Interviewer: The target is a TonB C-terminal domain-containing protein from Roseicyclus.

Target sequence: MHISPLLTALALGLVTSLSLGQQAIGQAIRPCEGLIDITMISEPWDSYSRSYAEGAIRLFEAYVAPTMAAGAVIGILHPLPGDPYPTRVCTAVLHADPANPFFAEALVSRTTASYDPARGLTLRVPVSFPDFRQPIPAVEITINQATGQVSAR

Starting minibinder sequence: QPVVSQGDARFIYRIATALFEHMEREGLTDLSPEALQANLHEILADDYKERLREVVREYDTPEGLEEFRQLAAAVNPAGADAFVAALRLLAAE

Predicted structure:
């Protein structure tokens, strides 16, 4: 049974589409530009940011909306592959619901981390919403330092 | 200079809001600390209760508790003192 290049490309596209659809149910990923600036990083920084990968990756909470209900986003500083200097890019993770795109909070201090050589660093970030009757869910963010790819579910 | 972090202050404010909105919806008028404690158990999942206990224990000083009272008073002035007492009851469990 042989898979043609066209059938292989379609199968890879379908798997990618299914993975993105499952991620789009929960999380959205975008550049920090136009969303987060340095004044929005939650204080105190020791409580609302953490370093990983010997300082190469930084997780933080930013509060980007002027409301007490929900205005939090997750920010990730991570390296560009192939850069000879320690330059980082900023990637934001949000809730994919366009009606409620922000978390109530991202619990950086409760984040757990794991590493898989094939996938990279995975951060499990507890996030809250204004409805306290449900258990606190988590966002799983994977940063592949070899490719610079960030994914979330 | 506030002693409660911005995020923990927002959390306390949201808890007070959820509590007093619940009580208004249900027509509950008992503002005793024990009644507020019971209503907190009604509206909070277990891991939110445990997070709330951790926050209350971290800031259980005169200055921290006064900041909690001011946050609650912005939601319900009449309930603010009892709310802080209810938080202390919850943290002592």

Designer: Every structure and binding outcome here is a computed prediction, not a measurement.

Interviewer: What does I43V do, in the binder's second helix?

Designer: Predicted binding is weaker. Isoleucine rests against the target's R133, while valine, one carbon shorter, only grazes R133 and F132. The lost reach may be the cost.

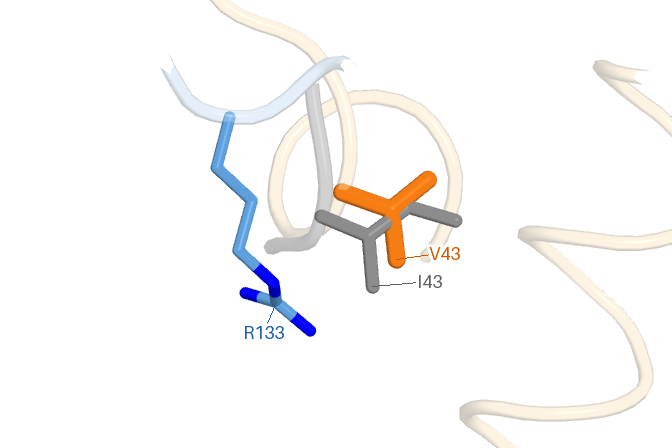
Binder substitution I43V beside target R133, with the old side chain in gray, the new one in orange and target residues in blue. Here and below, any dashes link polar atoms that lie close in one sampled model; the description keeps to bonds found in a majority of the models.

Interviewer: And R14S, in the first helix?

Designer: It ranks lower than the working design, which is still the starting sequence. Arginine hydrogen-bonds to target Y63 and the backbones of M68, A69 and A104, and lies against A104 and F132. Serine keeps only the F132 contact, probably because it is too short to reach those polar partners.

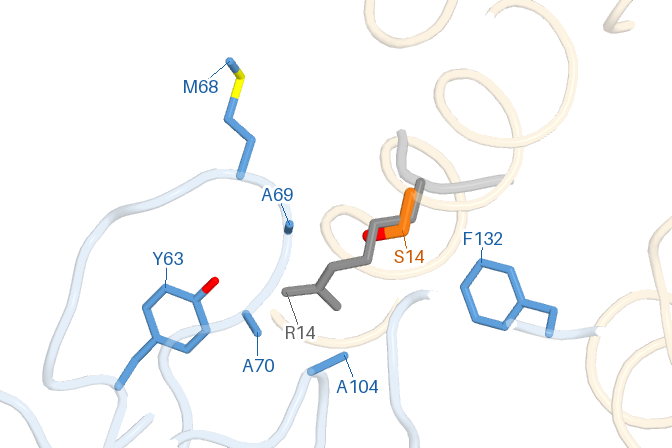
R14S with target Y63, M68, A69, A104 and F132.

Interviewer: How does D47K fare, in the third helix?

Designer: Predicted affinity decreases sharply. Aspartate touches target P135 and I136 and accepts a hydrogen bond from the I136 backbone. Lysine still touches I136, but its charged amine cannot accept that bond. The binder's first helix also loses contacts with target M68.

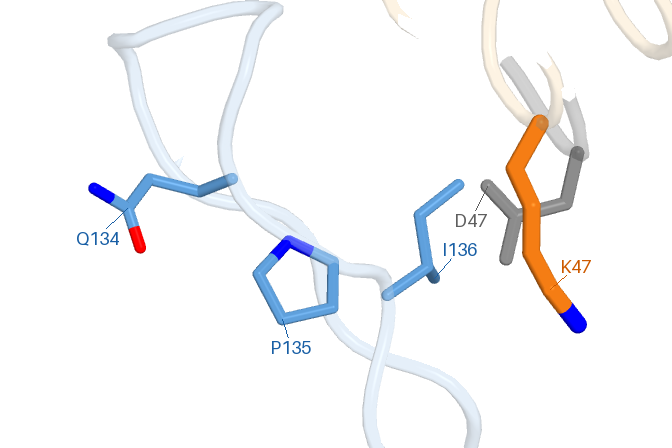
D47K with target Q134, P135 and I136.

Interviewer: What about D47I at the same position?

Designer: This mutant is inferior by the score, though less so than the lysine one. Isoleucine likewise touches I136 but gives up P135 and the hydrogen bond, and the same M68 contacts disappear. Together, the two suggest that nonpolar contact cannot replace an acceptor for the target's backbone.

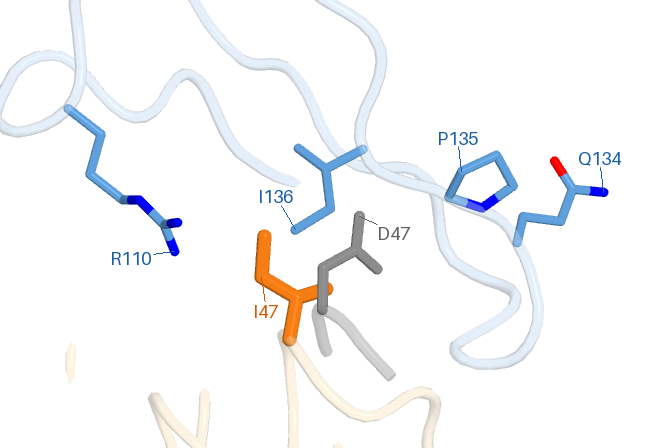
D47I with target R110, Q134, P135 and I136.

Interviewer: What happens with R14I?

Designer: Predicted binding is much weaker. Isoleucine sits against target A69, A104 and F132 but makes none of arginine's hydrogen bonds. Binder R10 and Y13 also leave target M68, and binder F11 leaves F132. As with serine, the missing polar tip is a likely cause, and the disturbed neighbours may explain the larger drop.

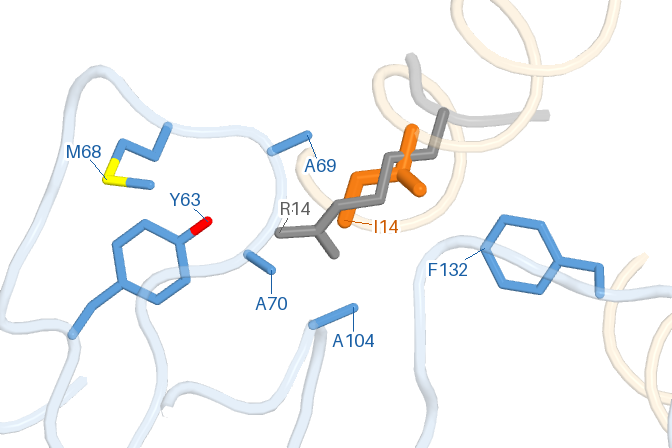
R14I with target Y63, M68, A69, A104 and F132.

Interviewer: How does the binder's Y48N compare?

Designer: Predicted affinity is essentially unchanged. Tyrosine lies against target S128, F132 and I136. Asparagine loses S128, keeps the other two and hydrogen-bonds to the backbones of F132 and Q134, which may offset its smaller surface. The M68 contacts lost in the D47 mutants go here too, so that loss alone seems not to explain their results.

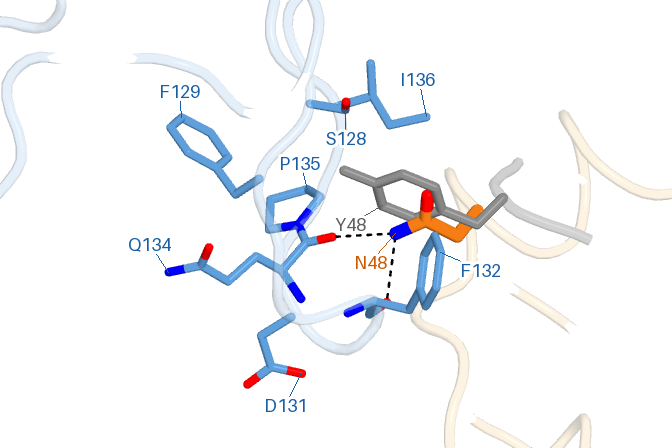
Binder Y48N with target S128, F132, Q134 and I136.

Interviewer: And Y48I on the binder?

Designer: It ranks about level with the working design. Isoleucine keeps contact with target F132 and I136 without any hydrogen bond, so an aromatic ring appears dispensable in this background. The tyrosine stays.

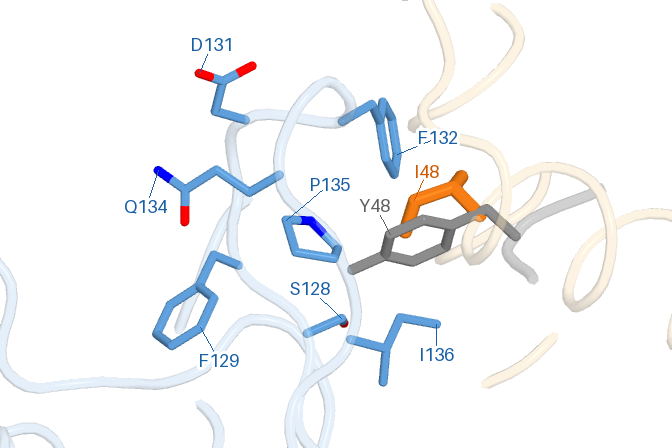
Binder Y48I with target S128, F132 and I136.

Interviewer: What does E54K do, further along that helix?

Designer: Predicted affinity decreases. Glutamate forms a salt bridge with target R110, whereas lysine finds no lasting partner. Reversing the charge removes an attraction and probably adds repulsion.

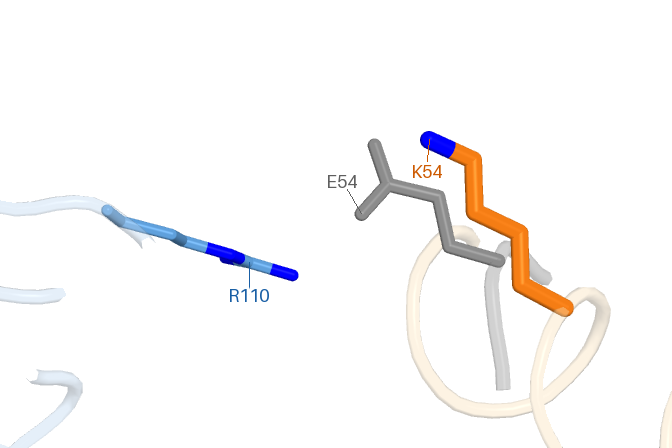
E54K with target R110.

Interviewer: How does I43D turn out?

Designer: It ranks lower. Aspartate might seem a natural partner for target R133, but it forms no salt bridge and only brushes R133 and F132. Isoleucine's contact with R133 fades, and binder E42 loses its backbone hydrogen bond to that residue. An opposite charge nearby is evidently not enough.

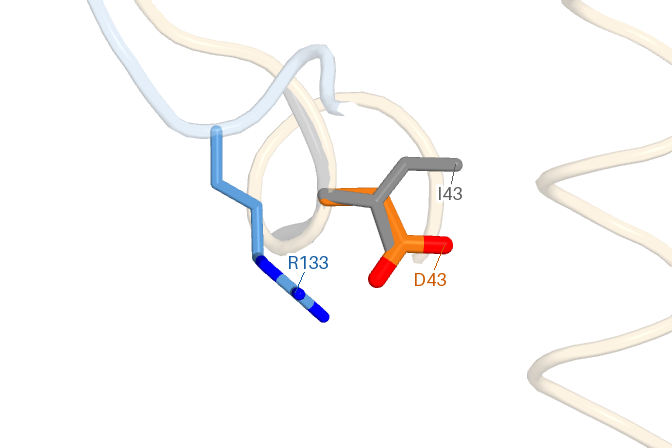
I43D with target R133.

Interviewer: What about R51N, in the third helix?

Designer: The mutant is inferior by the score. Arginine makes a salt bridge with target E105 and lies against L107 and R110, despite sharing R110's charge. Asparagine loses all of these and just skims P126, and the binder's pose shifts, with its R10 leaving target Y63 and M68. Asparagine is probably too short for this site.

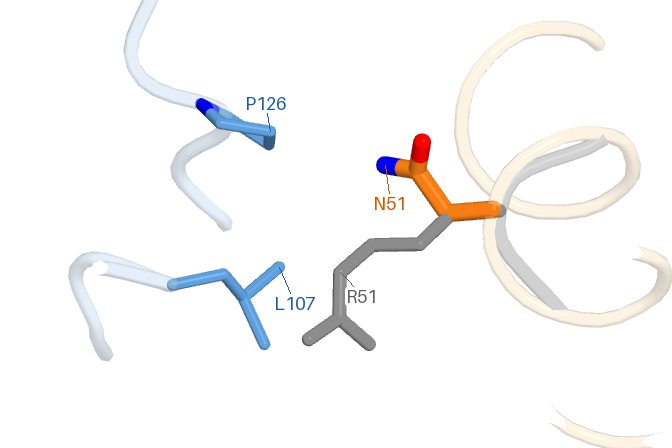
R51N with target L107 and P126, the old binder overlaid on the new pose.

Interviewer: And R10E, in the first helix?

Designer: Predicted binding is far weaker. Arginine lies along target Y63 and M68, while glutamate holds no stable contact. Binder Y13 also loses M68, and binder R14 loses its bonds to the M68 and A104 backbones. The target's E61 is nearby and may repel the new negative charge.

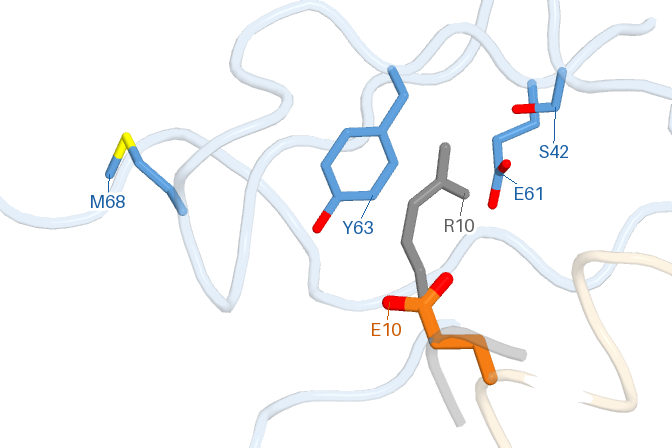
R10E with target S42, E61, Y63 and M68.

Interviewer: What does the neighbouring F11L do?

Designer: Predicted affinity increases, and this mutant becomes the working design. Both phenylalanine and leucine touch target F132. Meanwhile, binder R14 trades its bonds to the M68 and A104 backbones for one to F129. The smaller leucine may let the helix settle differently, but the contacts give no clear reason for the gain.

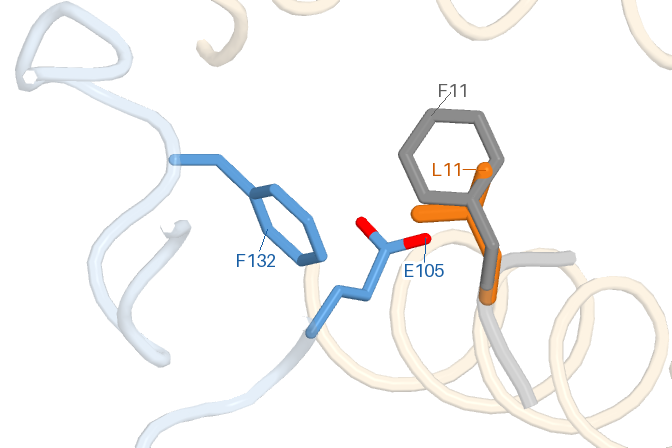
F11L with target E105 and F132.

Interviewer: With that in place, how does the binder's Y48L fare?

Designer: It ranks lower. In the new working design, the tyrosine hydrogen-bonds to target S128 and the F129 backbone. Leucine keeps contact with F132 and I136 but can make neither bond. That may be why a nonpolar replacement costs something now, although isoleucine was tolerated before F11L.

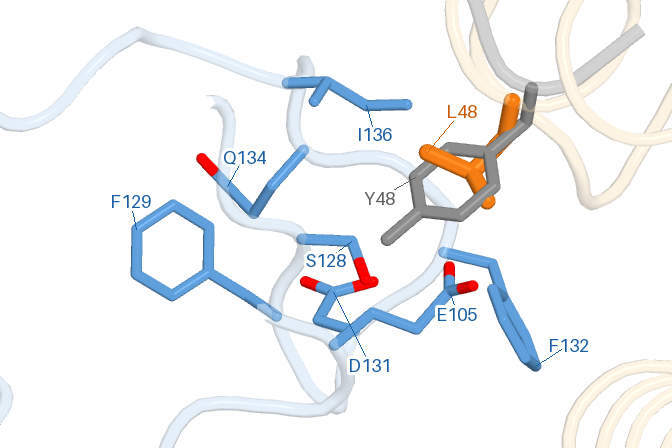
Binder Y48L with target S128, F129, F132 and I136.

Interviewer: What about R51Y?

Designer: Predicted binding is about the same, so the arginine is retained. Tyrosine replaces the salt bridge to target E105 with a hydrogen bond, keeps L107 and adds contact with I136. Reaching E105 with a donor while covering L107 seems to matter more than positive charge.

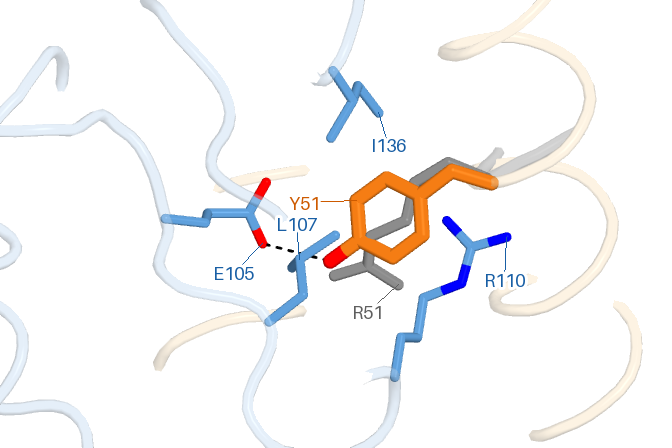
R51Y with target E105, L107, R110 and I136.

Interviewer: And I43M?

Designer: It is superior by the score and joins F11L in the working design. By now isoleucine only grazes target F132 and R133, and methionine does no more. Elsewhere, binder D8 regains a backbone hydrogen bond with the target's Y48, and binder R14 switches from the F129 backbone to P130. The contacts at position 43 itself do not explain the improvement.

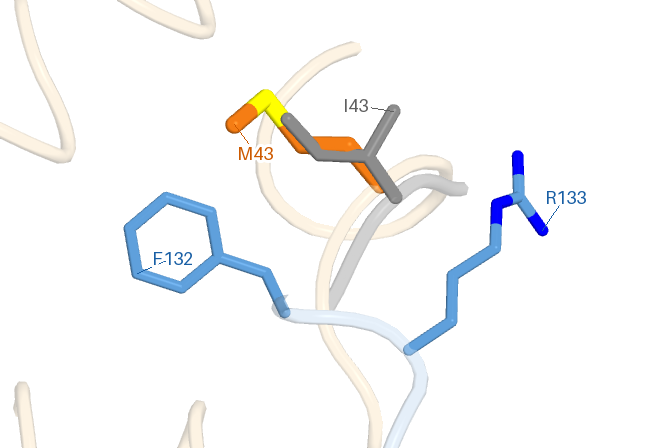
I43M with target F132 and R133.

Interviewer: What does Y48H do on that binder?

Designer: Predicted binding is stronger, so the substitution is carried forward. Histidine gives up tyrosine's bonds to target S128 and F129, keeps contact with F132 and I136, and hydrogen-bonds to the Q134 backbone. Binder L11 also settles against F132, and R14 returns to the F129 backbone. A compact polar ring may suit this spot, but asparagine reached Q134 in the starting design without a gain, so that bond alone is an unlikely explanation.

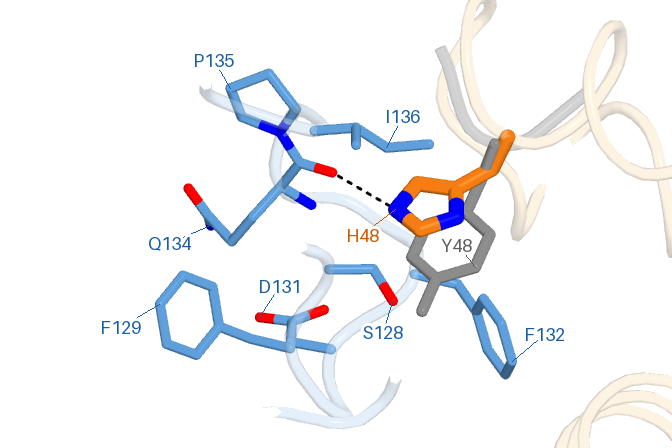
Binder Y48H with target S128, F129, F132, Q134 and I136.

Interviewer: How does R51K compare?

Designer: The ranking hardly moves, and the working design keeps arginine. Lysine preserves the salt bridge to target E105 and the contacts with L107 and R110, losing the one with I136. This again suggests that length and a donor at the tip are sufficient.

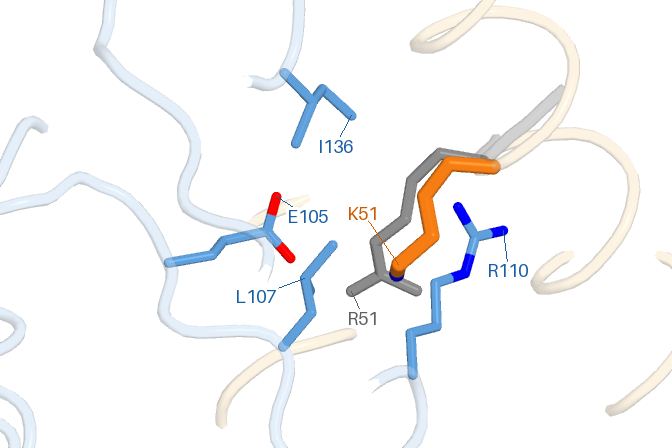
R51K with target E105, L107, R110 and I136.

Interviewer: And R10H?

Designer: Predicted affinity decreases steeply. In the working design, arginine forms a salt bridge with target E61 as well as touching Y63 and M68. Histidine, shorter and mostly uncharged, touches Y63 and A69 but loses E61 and M68, and binder Q6 lets go of target E43. Taken with R10E, this suggests a need for both reach and positive charge.

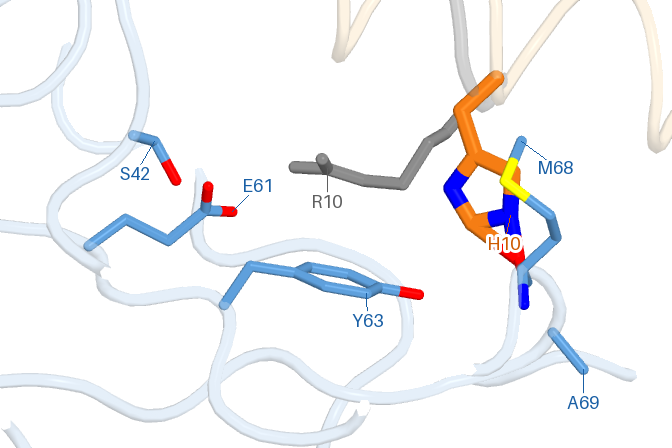
R10H with target E61, Y63, M68 and A69.

Interviewer: Which design comes out best overall?

Designer: F11L+I43M+Y48H. It ranks far higher than the starting design, and its interface is predicted with confidence.

Final sequence: QPVVSQGDARLIYRIATALFEHMEREGLTDLSPEALQANLHEMLADDHKERLREVVREYDTPEGLEEFRQLAAAVNPAGADAFVAALRLLAAE

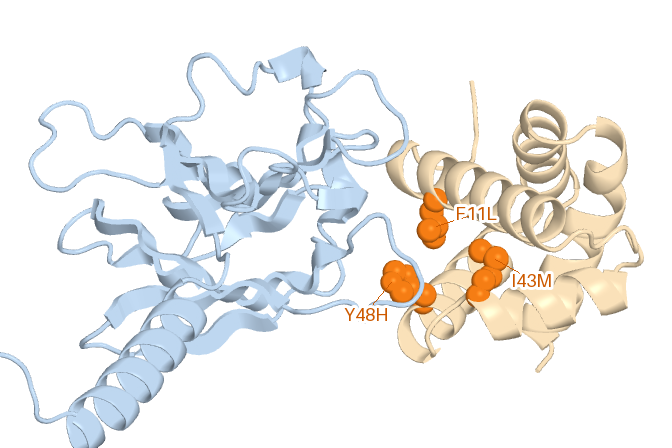
The whole final complex, with the target in pale blue, the binder in pale orange and the side chains that differ from the start as orange spheres.

Interviewer: What does this target want from a binder?

Designer: The predictions favor surrounding target F132 with binder side chains, here L11, R14, I15, A18, L44 and H48, while the backbone of binder A45 hydrogen-bonds to it. Around that core, they favor arginine at binder position 10 for target E61, Y63 and M68, and arginine at 14 to donate hydrogen bonds to the target's backbone. Aspartate at 47 suits the I136 backbone, and glutamate at 54 suits R110. Binder position 51 needs a long side chain that reaches target E105 and L107, and arginine, lysine and tyrosine all serve.

The modelled gains come from leucine at 11, methionine at 43 and histidine at 48, each in the background where it was tried and for reasons the contacts only partly reveal. The predictions argue against reversing the charges at 10, 47 and 54, shortening 10 or 14, and placing isoleucine at 47 or asparagine at 51. They also disfavor valine or aspartate at 43, and leucine at 48 once F11L is present.